The target is the chaperone modulatory protein CbpM from Thiomonas. The binder, an antibody Fv, sits on a site made of helical surfaces and an adjoining loop, where acidic side chains lie among hydrophobic ones.

Target sequence: MNAPSNANAAPLVGVVLEEQIDITVDQVCALCRVERTQIVHLVEEGVIDPMQPASAVAQWRFSGEALARARRAVRLQRELELNPAAAALVLDLLDEIAALREALRR

Starting design: VH: QVELVQSGAEVKKPGESLKISCKGSGYTSEKFIIGWVRQAPGKGLEWMGEILPHEGDTEYSPSFQGQVTISADKSISTAYLQWSSLKASDTAMYYCARRNRAIIYFTYWGQGTLVTVSS VL: DIALTQPASVSGSPGQSITISCTGTSSDIGGYSPVSWYQQHPGKAPKLMIYEDTMRASGVSNRFSGSKSGNTASLTISGLQAEDEADYYCSSYVRSLKIFVFGGGTKLTVL

Predicted complex (target, then binder):
């Protein structure tokens, strides 16, 4: 996948639309080194969201942000032995702490 | 653990109103949908409709559109199923069930509320 | 037509395998709408057993398996046990209408 773009002649100089990268469940599984059921559990508990709601799992597509959050969740589950619901709570708390710290700078 | 706790059994007469509840316990998220499922005595499961409590968006089965009202109070994580005028044919067990809005199956179920409507 | 058809009853002896069918249309099962299966013991709430045609829910024995071909989904229970005696429902989602539909249910009797 190439980053540069050429708007007129677009041979291999394509636009990398990172906010529109459509990552499949199988790709998330491969990148996180987990089984499909683990990713499904993360969605069931609201840890990550597919880009298209109410669709079959095979049709799910994820953003790069969702992938990053899945990797964080998997790491928490592995290192702290958290179930998906607990991982969701921890990640939400960490997000809140980061937001509060940013608000308090200076 | 996720738990859905429904209001207690009801014995009513035809023509009376009724509102039953389904309260989520544990962590509450804006991503979860509460569905209502009817089971008449000796009969199968019938999906009645659902609500996304955070936004108030509802969907109804065509068989139940206009027959019941589904609502929610997100401040207390509670969904409601309501009749303005009960009929004897409304005698059934009513379950609530939860799904993440992204999935198309129900992961958690309430214990059921038995509604008996008889003259 | 958005009805899902199941046999009313099925029976088997302990240790046997049985299969429960669920037949729909191209508007649901046959239209890329995955099937889920629920078990219900008398007086209890339904419990998710299978989702996405073939995936076992957390904690569900590998004696339960799901499959789908064309407009028909199947739930197979191998090594039948007394506690498997229950009602079984298939369900699918009709995306164009944003509704769920259930099959009529199948009573499994273990003899």
């Amino acid at each position: 996948m190439n980053a540069p773009s050429n708007a007129n002649a677009a041979p291999l100089v394509g636009v990398v639309l990172e906010e529109q990268i459509d990552i499949t469940v199988d790709q998330v599984c491969a990148l996180c080194r987990v089984e499909r059921t683990q990713i499904v559990h993360l969605v069931e508990e609201g840890v990550i969201d597919p880009m298209q709601p109410a669709s079959a799992v095979a049709q799910w597509r994820f953003s790069g942000e969702a992938l990053a959050r899945a990797r964080r969740a998997v790491r928490l589950q592995r290192e702290l032995e958290l179930n998906p619901a607990a991982a969701a709570l921890v990640l939400d708390l960490l997000d809140e702490i980061a937001a509060l710290r940013e608000a308090l700078r200076r | 653990q996720v738990e859905l706790v429904q209001s207690g059994a009801e014995v009513k007469k035809p023509g009376e109103s009724l509102k039953i509840s389904c309260k989520g316990s544990g962590y509450t998220s804006e991503k979860f949908i509460i569905g209502w499922v009817r089971q008449a005595p000796g009969k199968g499961l019938e999906w009645m409709g659902e609500i996304l409590p955070h936004e108030g968006d509802t969907e109804y089965s065509p068989s139940f559109q206009g027959q019941v009202t589904i609502s929610a109070d997100k401040s207390i994580s509670t969904a409601y199923l309501q009749w303005s005028s009960l009929k004897a044919s409304d005698t059934a067990m009513y379950y609530c069930a939860r799904r993440n809005r992204a999935i198309i199956y129900f992961t958690y179920w309430g214990q059921g509320t038995l509604v008996t409507v008889s003259s | 037509d958005i009805a899902l058809t199941q046999p009313a009853s099925v029976s088997g002896s302990p240790g046997q395998s049985i299969t429960i069918s669920c037949t729909g249309t191209s508007s649901d099962i046959g239209g890329y709408s995955p099937v889920s299966w629920y078990q219900q013991h008398p007086g209890k709430a339904p419990k998710l057993m299978i989702y996405e045609d073939t995936m076992r829910a957390s904690g569900v024995s590998n004696r339960f398996s799901g499959s789908k071909s064309g407009n028909t989904a199947s739930l197979t229970i191998s090594g039948l046990q007394a506690e498997d005696e229950a009602d079984y429902y298939c369900s699918s989602y009709v995306r164009s209408l944003k509704i769920f539909v259930f099959g009529g249910g199948t009573k499994l009797t273990v003899l």

Every structure and outcome here comes from computation, and none has been confirmed by experiment. Binder residues are marked VH or VL and numbered sequentially along each chain.

The target's helix from R36 to E45 leads into a loop carrying D49, P50 and A54, with V57 and W60 just beyond. Another helix offers A88, L89 and D92. We compare each mutant with the parent sequence, meaning the best design so far.

## VH A102Q/I104N

In CDR-H3, VH A102 rests on target P50 and shares a backbone hydrogen bond with target A54, which VH I104 also touches. Is A102Q/I104N bad news for binding?

Yes, predicted binding suffers badly, and the mutant cannot be placed reliably on the target. Glutamine may crowd the loop, or asparagine may be too polar to replace isoleucine.

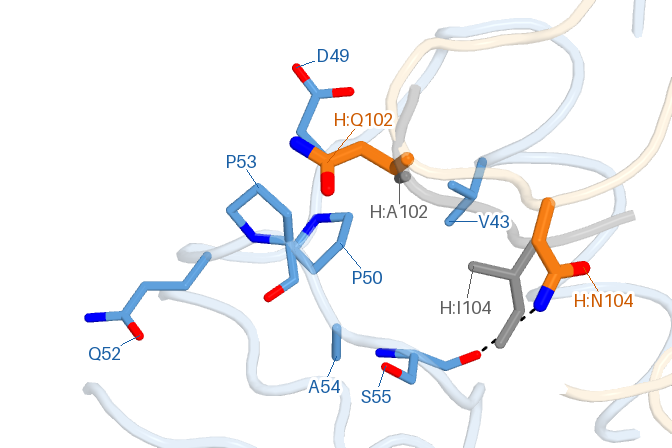
VH A102Q/I104N beside target P50 and A54, with old side chains gray, new ones orange and target residues blue. Here and below, any dashes link polar atoms that lie close in one sampled model; a bond that most other predictions lack is treated as absent in the text.

## VH Y105K with VL S58K

VH Y105 lies against target E44 and hydrogen-bonds to it, while VL S58 only grazes target H41. Can we order lysines at both positions without worrying about losing binding?

No, binding is predicted to drop. VH K105 forms a salt bridge with target E44, and VL K58 leans on H41. However, VH R101 loses its backbone bond to target A54, and VL P34 leaves target A56. The new charge pair apparently cannot repay a looser hold on the loop.

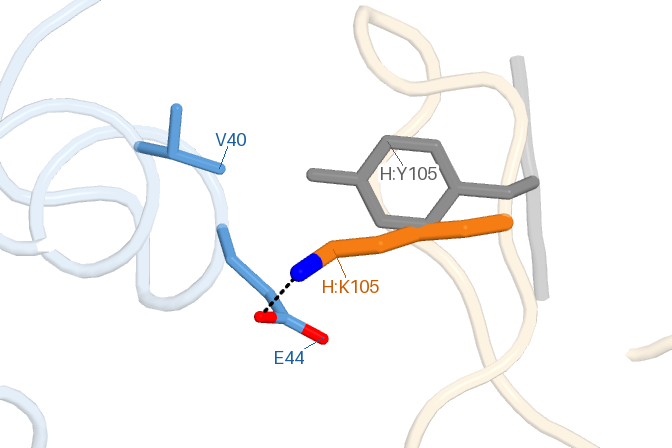
VH Y105K beside target V40 and E44.

## VH K31N/D57T

VH K31, in CDR-H1, forms a salt bridge with target D49 and a hydrogen bond to the G46 backbone. VH D57 has no lasting contact. Would K31N/D57T disrupt binding?

No, it enhances predicted binding, and this mutant becomes the parent sequence. VH N31 and VH N100 both hydrogen-bond to target D49, VH F32 reaches target G46, and VH R98 bonds to the target E44 backbone, although some other CDR-H3 contacts lapse. The shorter side chain may let its neighbours settle differently, but neither substitution is tested alone.

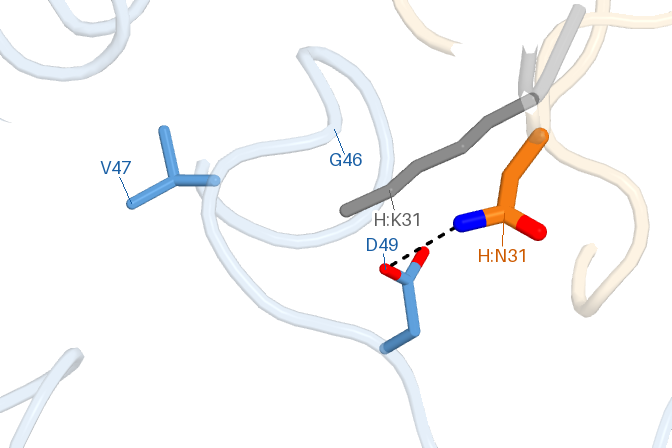
VH K31N beside target G46, V47 and D49.

## VH I103V/I104L

VH I103 nestles among target V43, E44 and W60, and VH I104 touches target A54. How is binding affected by I103V/I104L?

Negatively, in the prediction. VH L104 still touches A54, but VH V103 keeps only W60, and VH N100 loses its hydrogen bond to target D49. Valine may be too short to span this patch, though the leucine could contribute too.

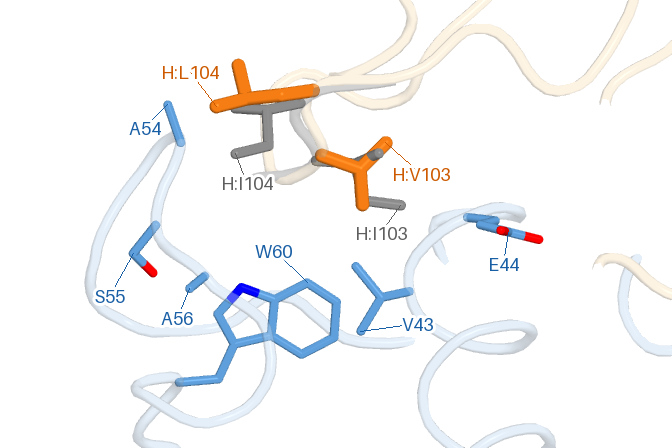
VH I103V/I104L beside target V43, E44, A54 and W60.

## VH Y27A/R101N with VL E52R

VH Y27 covers target A88, L89 and D92, hydrogen-bonding to the last. VH R101 pairs its backbone with that of target A54, and VL E52 touches target A56 and bonds to the V57 backbone. Frankly, do Y27A/R101N and E52R spell trouble for binding?

Yes, predicted binding falls sharply, with no dependable arrangement of the complex. Alanine cannot replace the tyrosine's ring or hydroxyl, and the charge reversal may spoil the bond to V57, but we cannot apportion the damage.

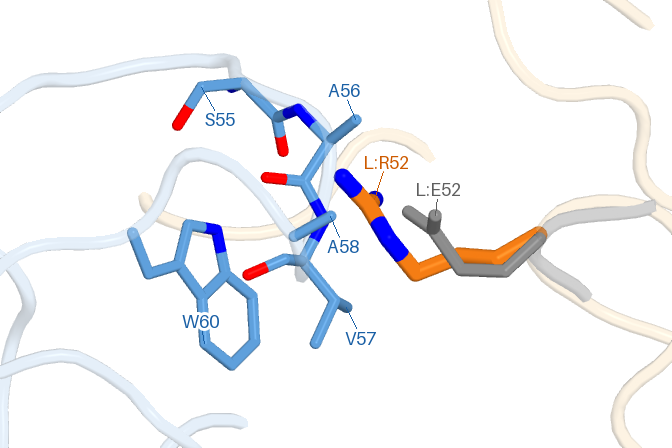
VL E52R overlaid on the parent's pose, near target A56, V57 and A58.

## VH N100Q with VL R95G

VH N100 hydrogen-bonds to target D49 and the V43 backbone, while VL R95 bonds to the backbone of target A54. Can we order N100Q with R95G and expect to keep binding?

Yes, predicted binding improves, and both substitutions are carried forward. VH Q100 gives up the backbone bond but keeps the one to D49, and lies against both V43 and E44. VL G95 makes no stable contact. Glutamine's extra methylene may suit the span between helix and loop, although removing the arginine could also help.

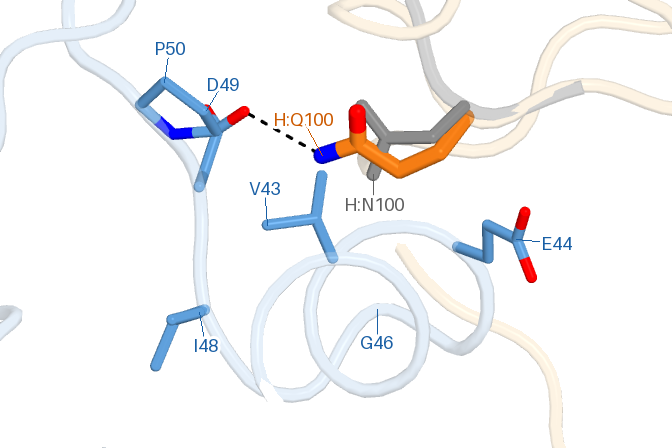
VH N100Q beside target V43, E44 and D49.

## VH Q100N/I104L

VH Q100 now links target V43 and E44 with D49, and VH I104 rests on target A54 and S55. Would Q100N/I104L disturb binding?

Yes, modelled binding is severely disrupted. VH L104 keeps the same partners, while VH N100 regains the V43 backbone bond but lacks the contacts with E44 and D49. Losing D49 is a plausible cause, though asparagine reaches it in an earlier design, so the surrounding sequence probably matters.

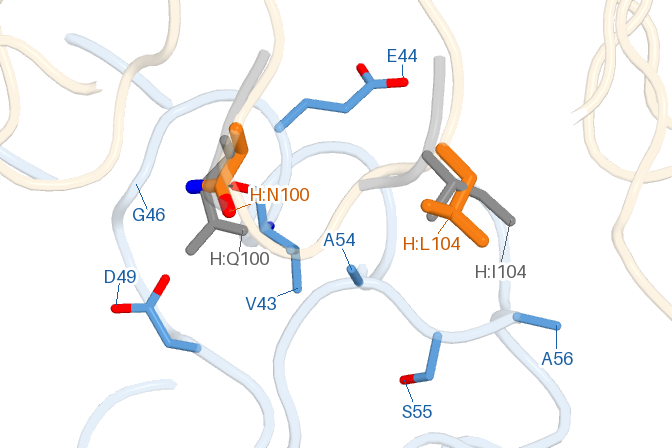
VH Q100N/I104L beside target V43, D49, A54 and S55.

## VH Q100N/I103V/I104V

Here VH Q100 and VH I104 are shortened along with VH I103, the partner of target V43, E44 and W60. What does Q100N/I103V/I104V do to binding?

It greatly weakens predicted binding. VH N100 misses target D49, VH V103 retains only W60, and VH V104 only A54. New hydrogen bonds, from VH N100 to the V43 backbone and from the VH A102 backbone to W60, seem unable to offset the lost reach.

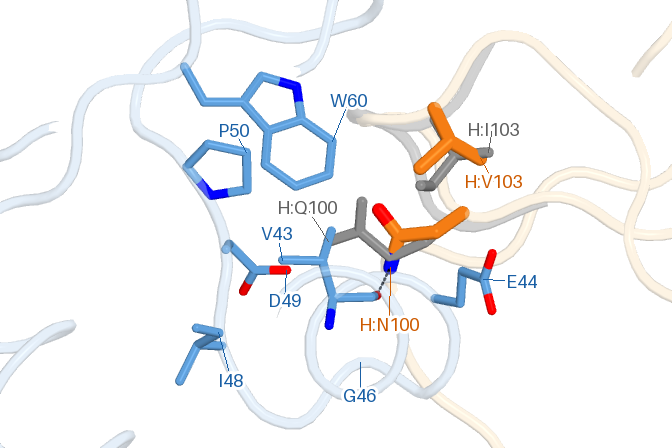
VH Q100N/I103V beside target V43, E44, D49 and W60.

## VH Q100R/R101M

In the parent sequence, target D49 takes a hydrogen bond from VH Q100 and a salt bridge from VH R101. Is Q100R/R101M, which shifts the positive charge by one position, bad news for binding?

Yes, computed binding suffers greatly. VH R100 does form a salt bridge with D49, but VH M101 merely brushes target P53 and A54, without the backbone bond. VH Y27 also loses its bond to target D92. The charge's position seems to matter as well as its presence.

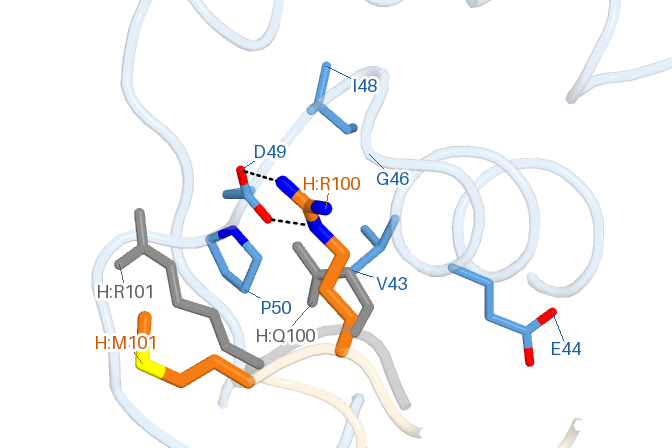
VH Q100R/R101M beside target E44, G46 and D49.

## VH Q100Y/A102V with VL E52W

VH Q100 bonds to target D49, VH A102 sits against target P50 and the S55 backbone, and VL E52 bonds to the target V57 backbone. Can we safely order Q100Y/A102V with E52W?

No, a steep drop in binding is predicted, and no trustworthy complex emerges. Each replacement is bulkier, so crowding is a reasonable guess.

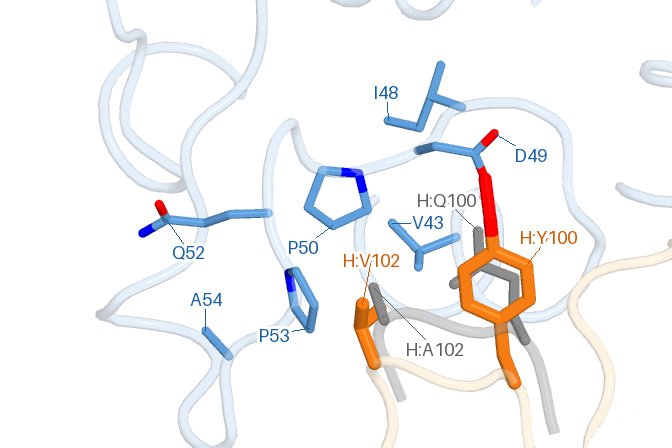
VH Q100Y/A102V beside target V43, D49 and P50.

## VH R101L/A102R with VL Y93N

VH R101 engages target D49 and A54, VH A102 meets P50 and S55, and VL Y93 leans on A54. Would R101L/A102R with Y93N disrupt binding?

Yes, drastically, according to the prediction, which leaves the binder's position uncertain. Leucine cannot form the salt bridge, and arginine may not fit where alanine lies so close to the target loop.

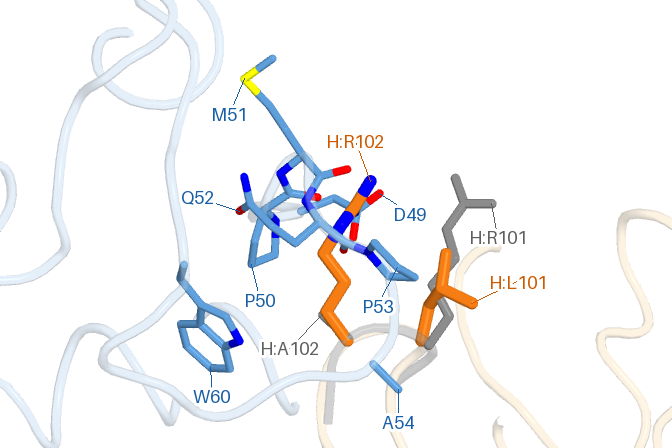
VH R101L/A102R overlaid on the parent's pose, near target D49, P50 and A54.

## VH Y27T/I103N

VH Y27 covers target A88, L89 and D92, while VH I103 contacts target V43, E44 and W60. How does binding respond to Y27T/I103N?

Very poorly in the model, which finds no convincing placement. Both substitutions remove nonpolar surface, probably weakening the packing at separate parts of the site.

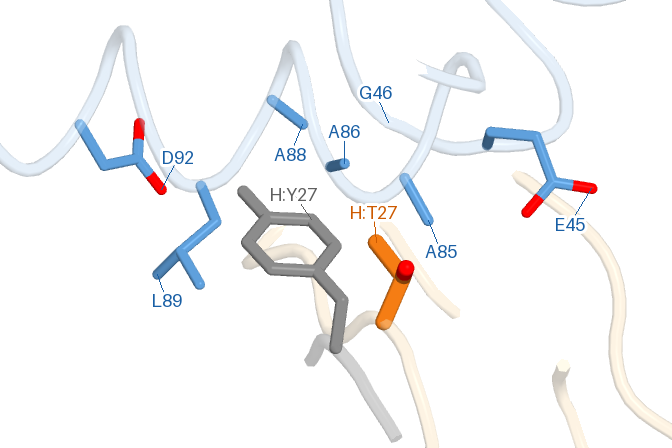
VH Y27T overlaid on the parent's pose, near target A88, L89 and D92.

## VH A102Y/I104K with VL P34W

Along the target loop, VH A102 meets P50 and S55, VH I104 meets A54 and S55, and VL P34 meets A56. Honestly, is A102Y/I104K with P34W bad for binding?

Yes, predicted binding is far weaker, and the complex is too uncertain to read contacts from. These small target residues may bring the binder too close to accommodate large rings, and they offer lysine no opposite charge.

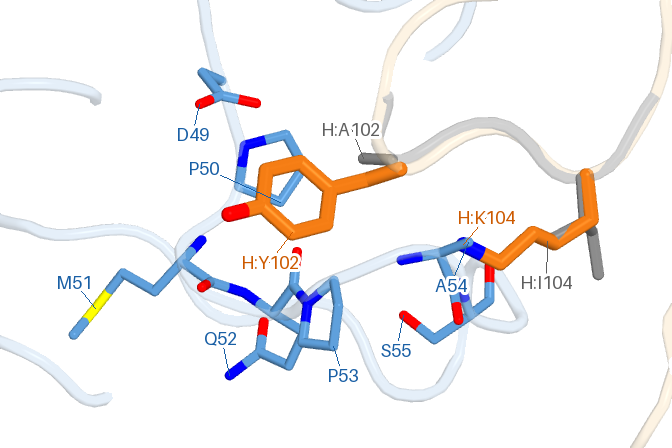
VH A102Y/I104K overlaid on the parent's pose, near target P50, A54 and S55.

## VH N31S/F32D/Q100N

VH N31 and VH Q100 both contact target D49, and VH F32 lies over target E45 and G46. Can we order N31S/F32D/Q100N without fear of losing binding?

No, binding is expected to decline. VH S31 hydrogen-bonds to D49, but VH N100 trades D49 for the V43 backbone, VH D32 has no steady partner, and VH A102 loses its bond to target S55. Aspartate probably makes a poor substitute for a ring beside the acidic E45.

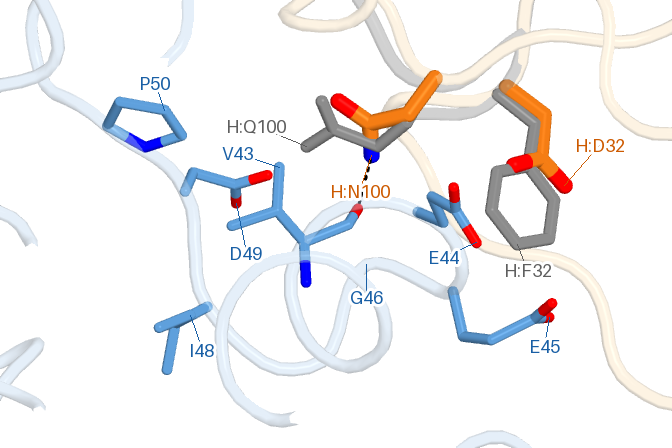
VH F32D/Q100N beside target V43, E45, G46 and D49.

## VH R99Q/R101K

VH R99 scarcely reaches target A54, whereas VH R101 bonds to its backbone and pairs with target D49. Would R99Q/R101K interfere with binding?

Yes, the predicted loss is large. VH Q99 has no persistent contact, and VH K101 only skims target P53 and A54, with neither the salt bridge nor the backbone bond. Arginine's broad guanidinium group may be needed at VH 101, or VH R99 may help shape CDR-H3.

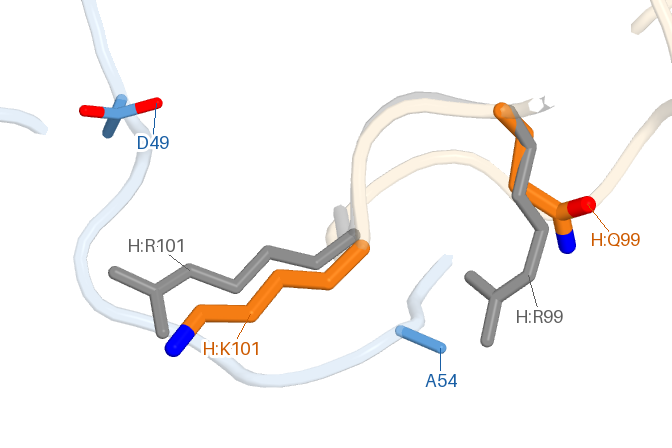
VH R99Q/R101K beside target D49 and A54.

## VH Y105W/T107N with VL Y51V

VH Y105 hydrogen-bonds to target E44, which VH T107 just grazes, and the framework residue VL Y51 rests on target V40. How is binding affected by Y105W/T107N with Y51V?

Positively, in the prediction, so this becomes the parent sequence. VH W105 keeps a hydrogen bond to E44 while spreading onto target V40 and V57, and VH N107 settles against E44. VL V51 leaves the target and VH I103 loses V43, but VL M55 gains target R36 and T37, and the VH A102 backbone bonds to W60. The larger indole may fill space vacated by VL Y51, so the substitutions could work together.

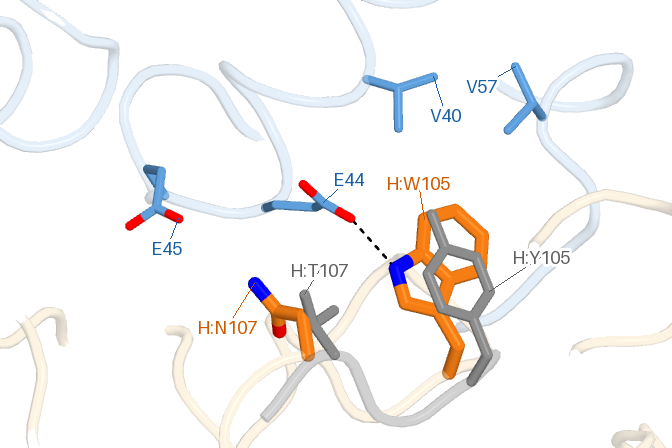
VH Y105W/T107N beside target V40, E44 and V57.

## VH A102H/I103K/I104L

VH A102 touches target P50 and bonds through its backbone to S55 and W60. VH I103 contacts target E44 and W60, and VH I104 contacts A54 and S55. Is A102H/I103K/I104L bad news for binding?

Yes, modelled binding suffers heavily, leaving no credible docking arrangement. Histidine may push the backbones apart, and lysine may replace isoleucine's packing poorly despite the nearby E44.

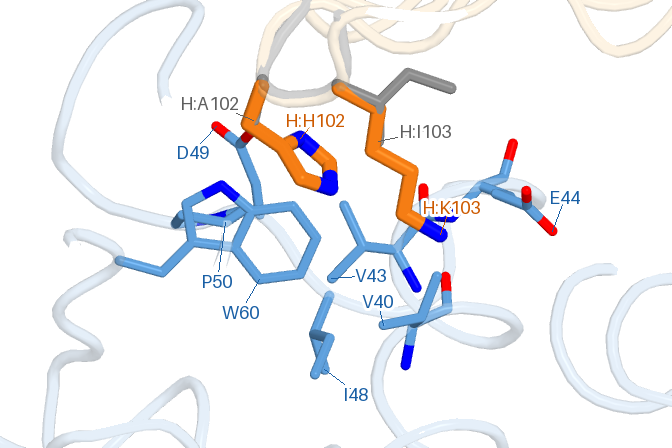
VH A102H/I103K overlaid on the parent's pose, near target E44, P50 and W60.

## VH R101V/N107D

VH R101 pairs with target D49 and bonds to the P50 and A54 backbones, while VH N107 lies against target E44. Can we order R101V/N107D without risking binding?

No, predicted binding drops steeply, and the binder has no well-defined position. Removing a positive charge near D49 while adding a negative one near E44 probably works against this acidic site.

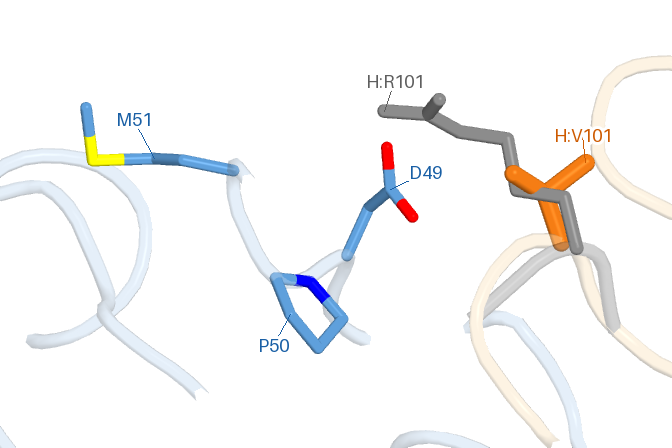
VH R101V overlaid on the parent's pose, near target D49, P50 and M51.

## What the target asks of a binder

The best design carries VH K31N/D57T/N100Q/Y105W/T107N and VL Y51V/R95G. Its predicted binding is far better than that of the starting design, and its interface is modelled with confidence.

Final design: VH: QVELVQSGAEVKKPGESLKISCKGSGYTSENFIIGWVRQAPGKGLEWMGEILPHEGTTEYSPSFQGQVTISADKSISTAYLQWSSLKASDTAMYYCARRQRAIIWFNYWGQGTLVTVSS VL: DIALTQPASVSGSPGQSITISCTGTSSDIGGYSPVSWYQQHPGKAPKLMIVEDTMRASGVSNRFSGSKSGNTASLTISGLQAEDEADYYCSSYVGSLKIFVFGGGTKLTVL

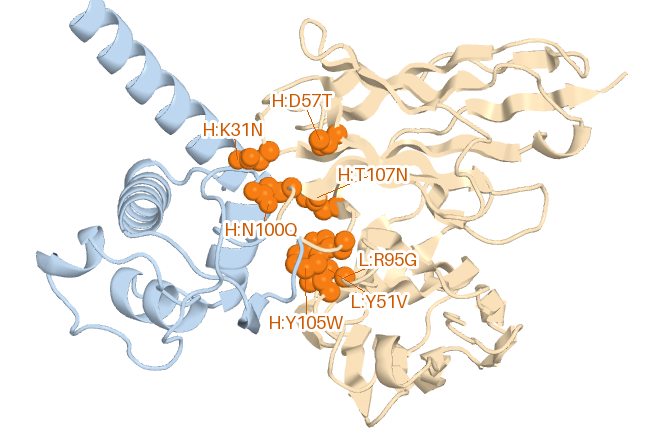
The final complex, with the target pale blue, the binder pale orange and side chains that differ from the start as orange spheres.

So what do the predictions favor? Substitutions always come in groups here, so each preference is an inference, but CDR-H3 carries most of the interface. Facing target D49, the favored pair is glutamine at VH 100 and arginine at VH 101. A small alanine suits VH 102, whose backbone bonds to the target, and isoleucines suit VH 103 and 104, against target W60 and the loop. Tryptophan at VH 105 combines hydrophobic coverage with a hydrogen bond to target E44, in company with VH N107 and the smaller VL V51.

Around that core, the predictions favor keeping the aromatic VH Y27 and VH F32, the polar contacts of VH R98 and VH Y108 with target E45, and the bond from VL E52 to the target V57 backbone. They argue against bulk at VH 102, shorter or polar residues at VH 103 and 104, new acidic groups beside target E44 and E45, and replacing VH R101, even with lysine.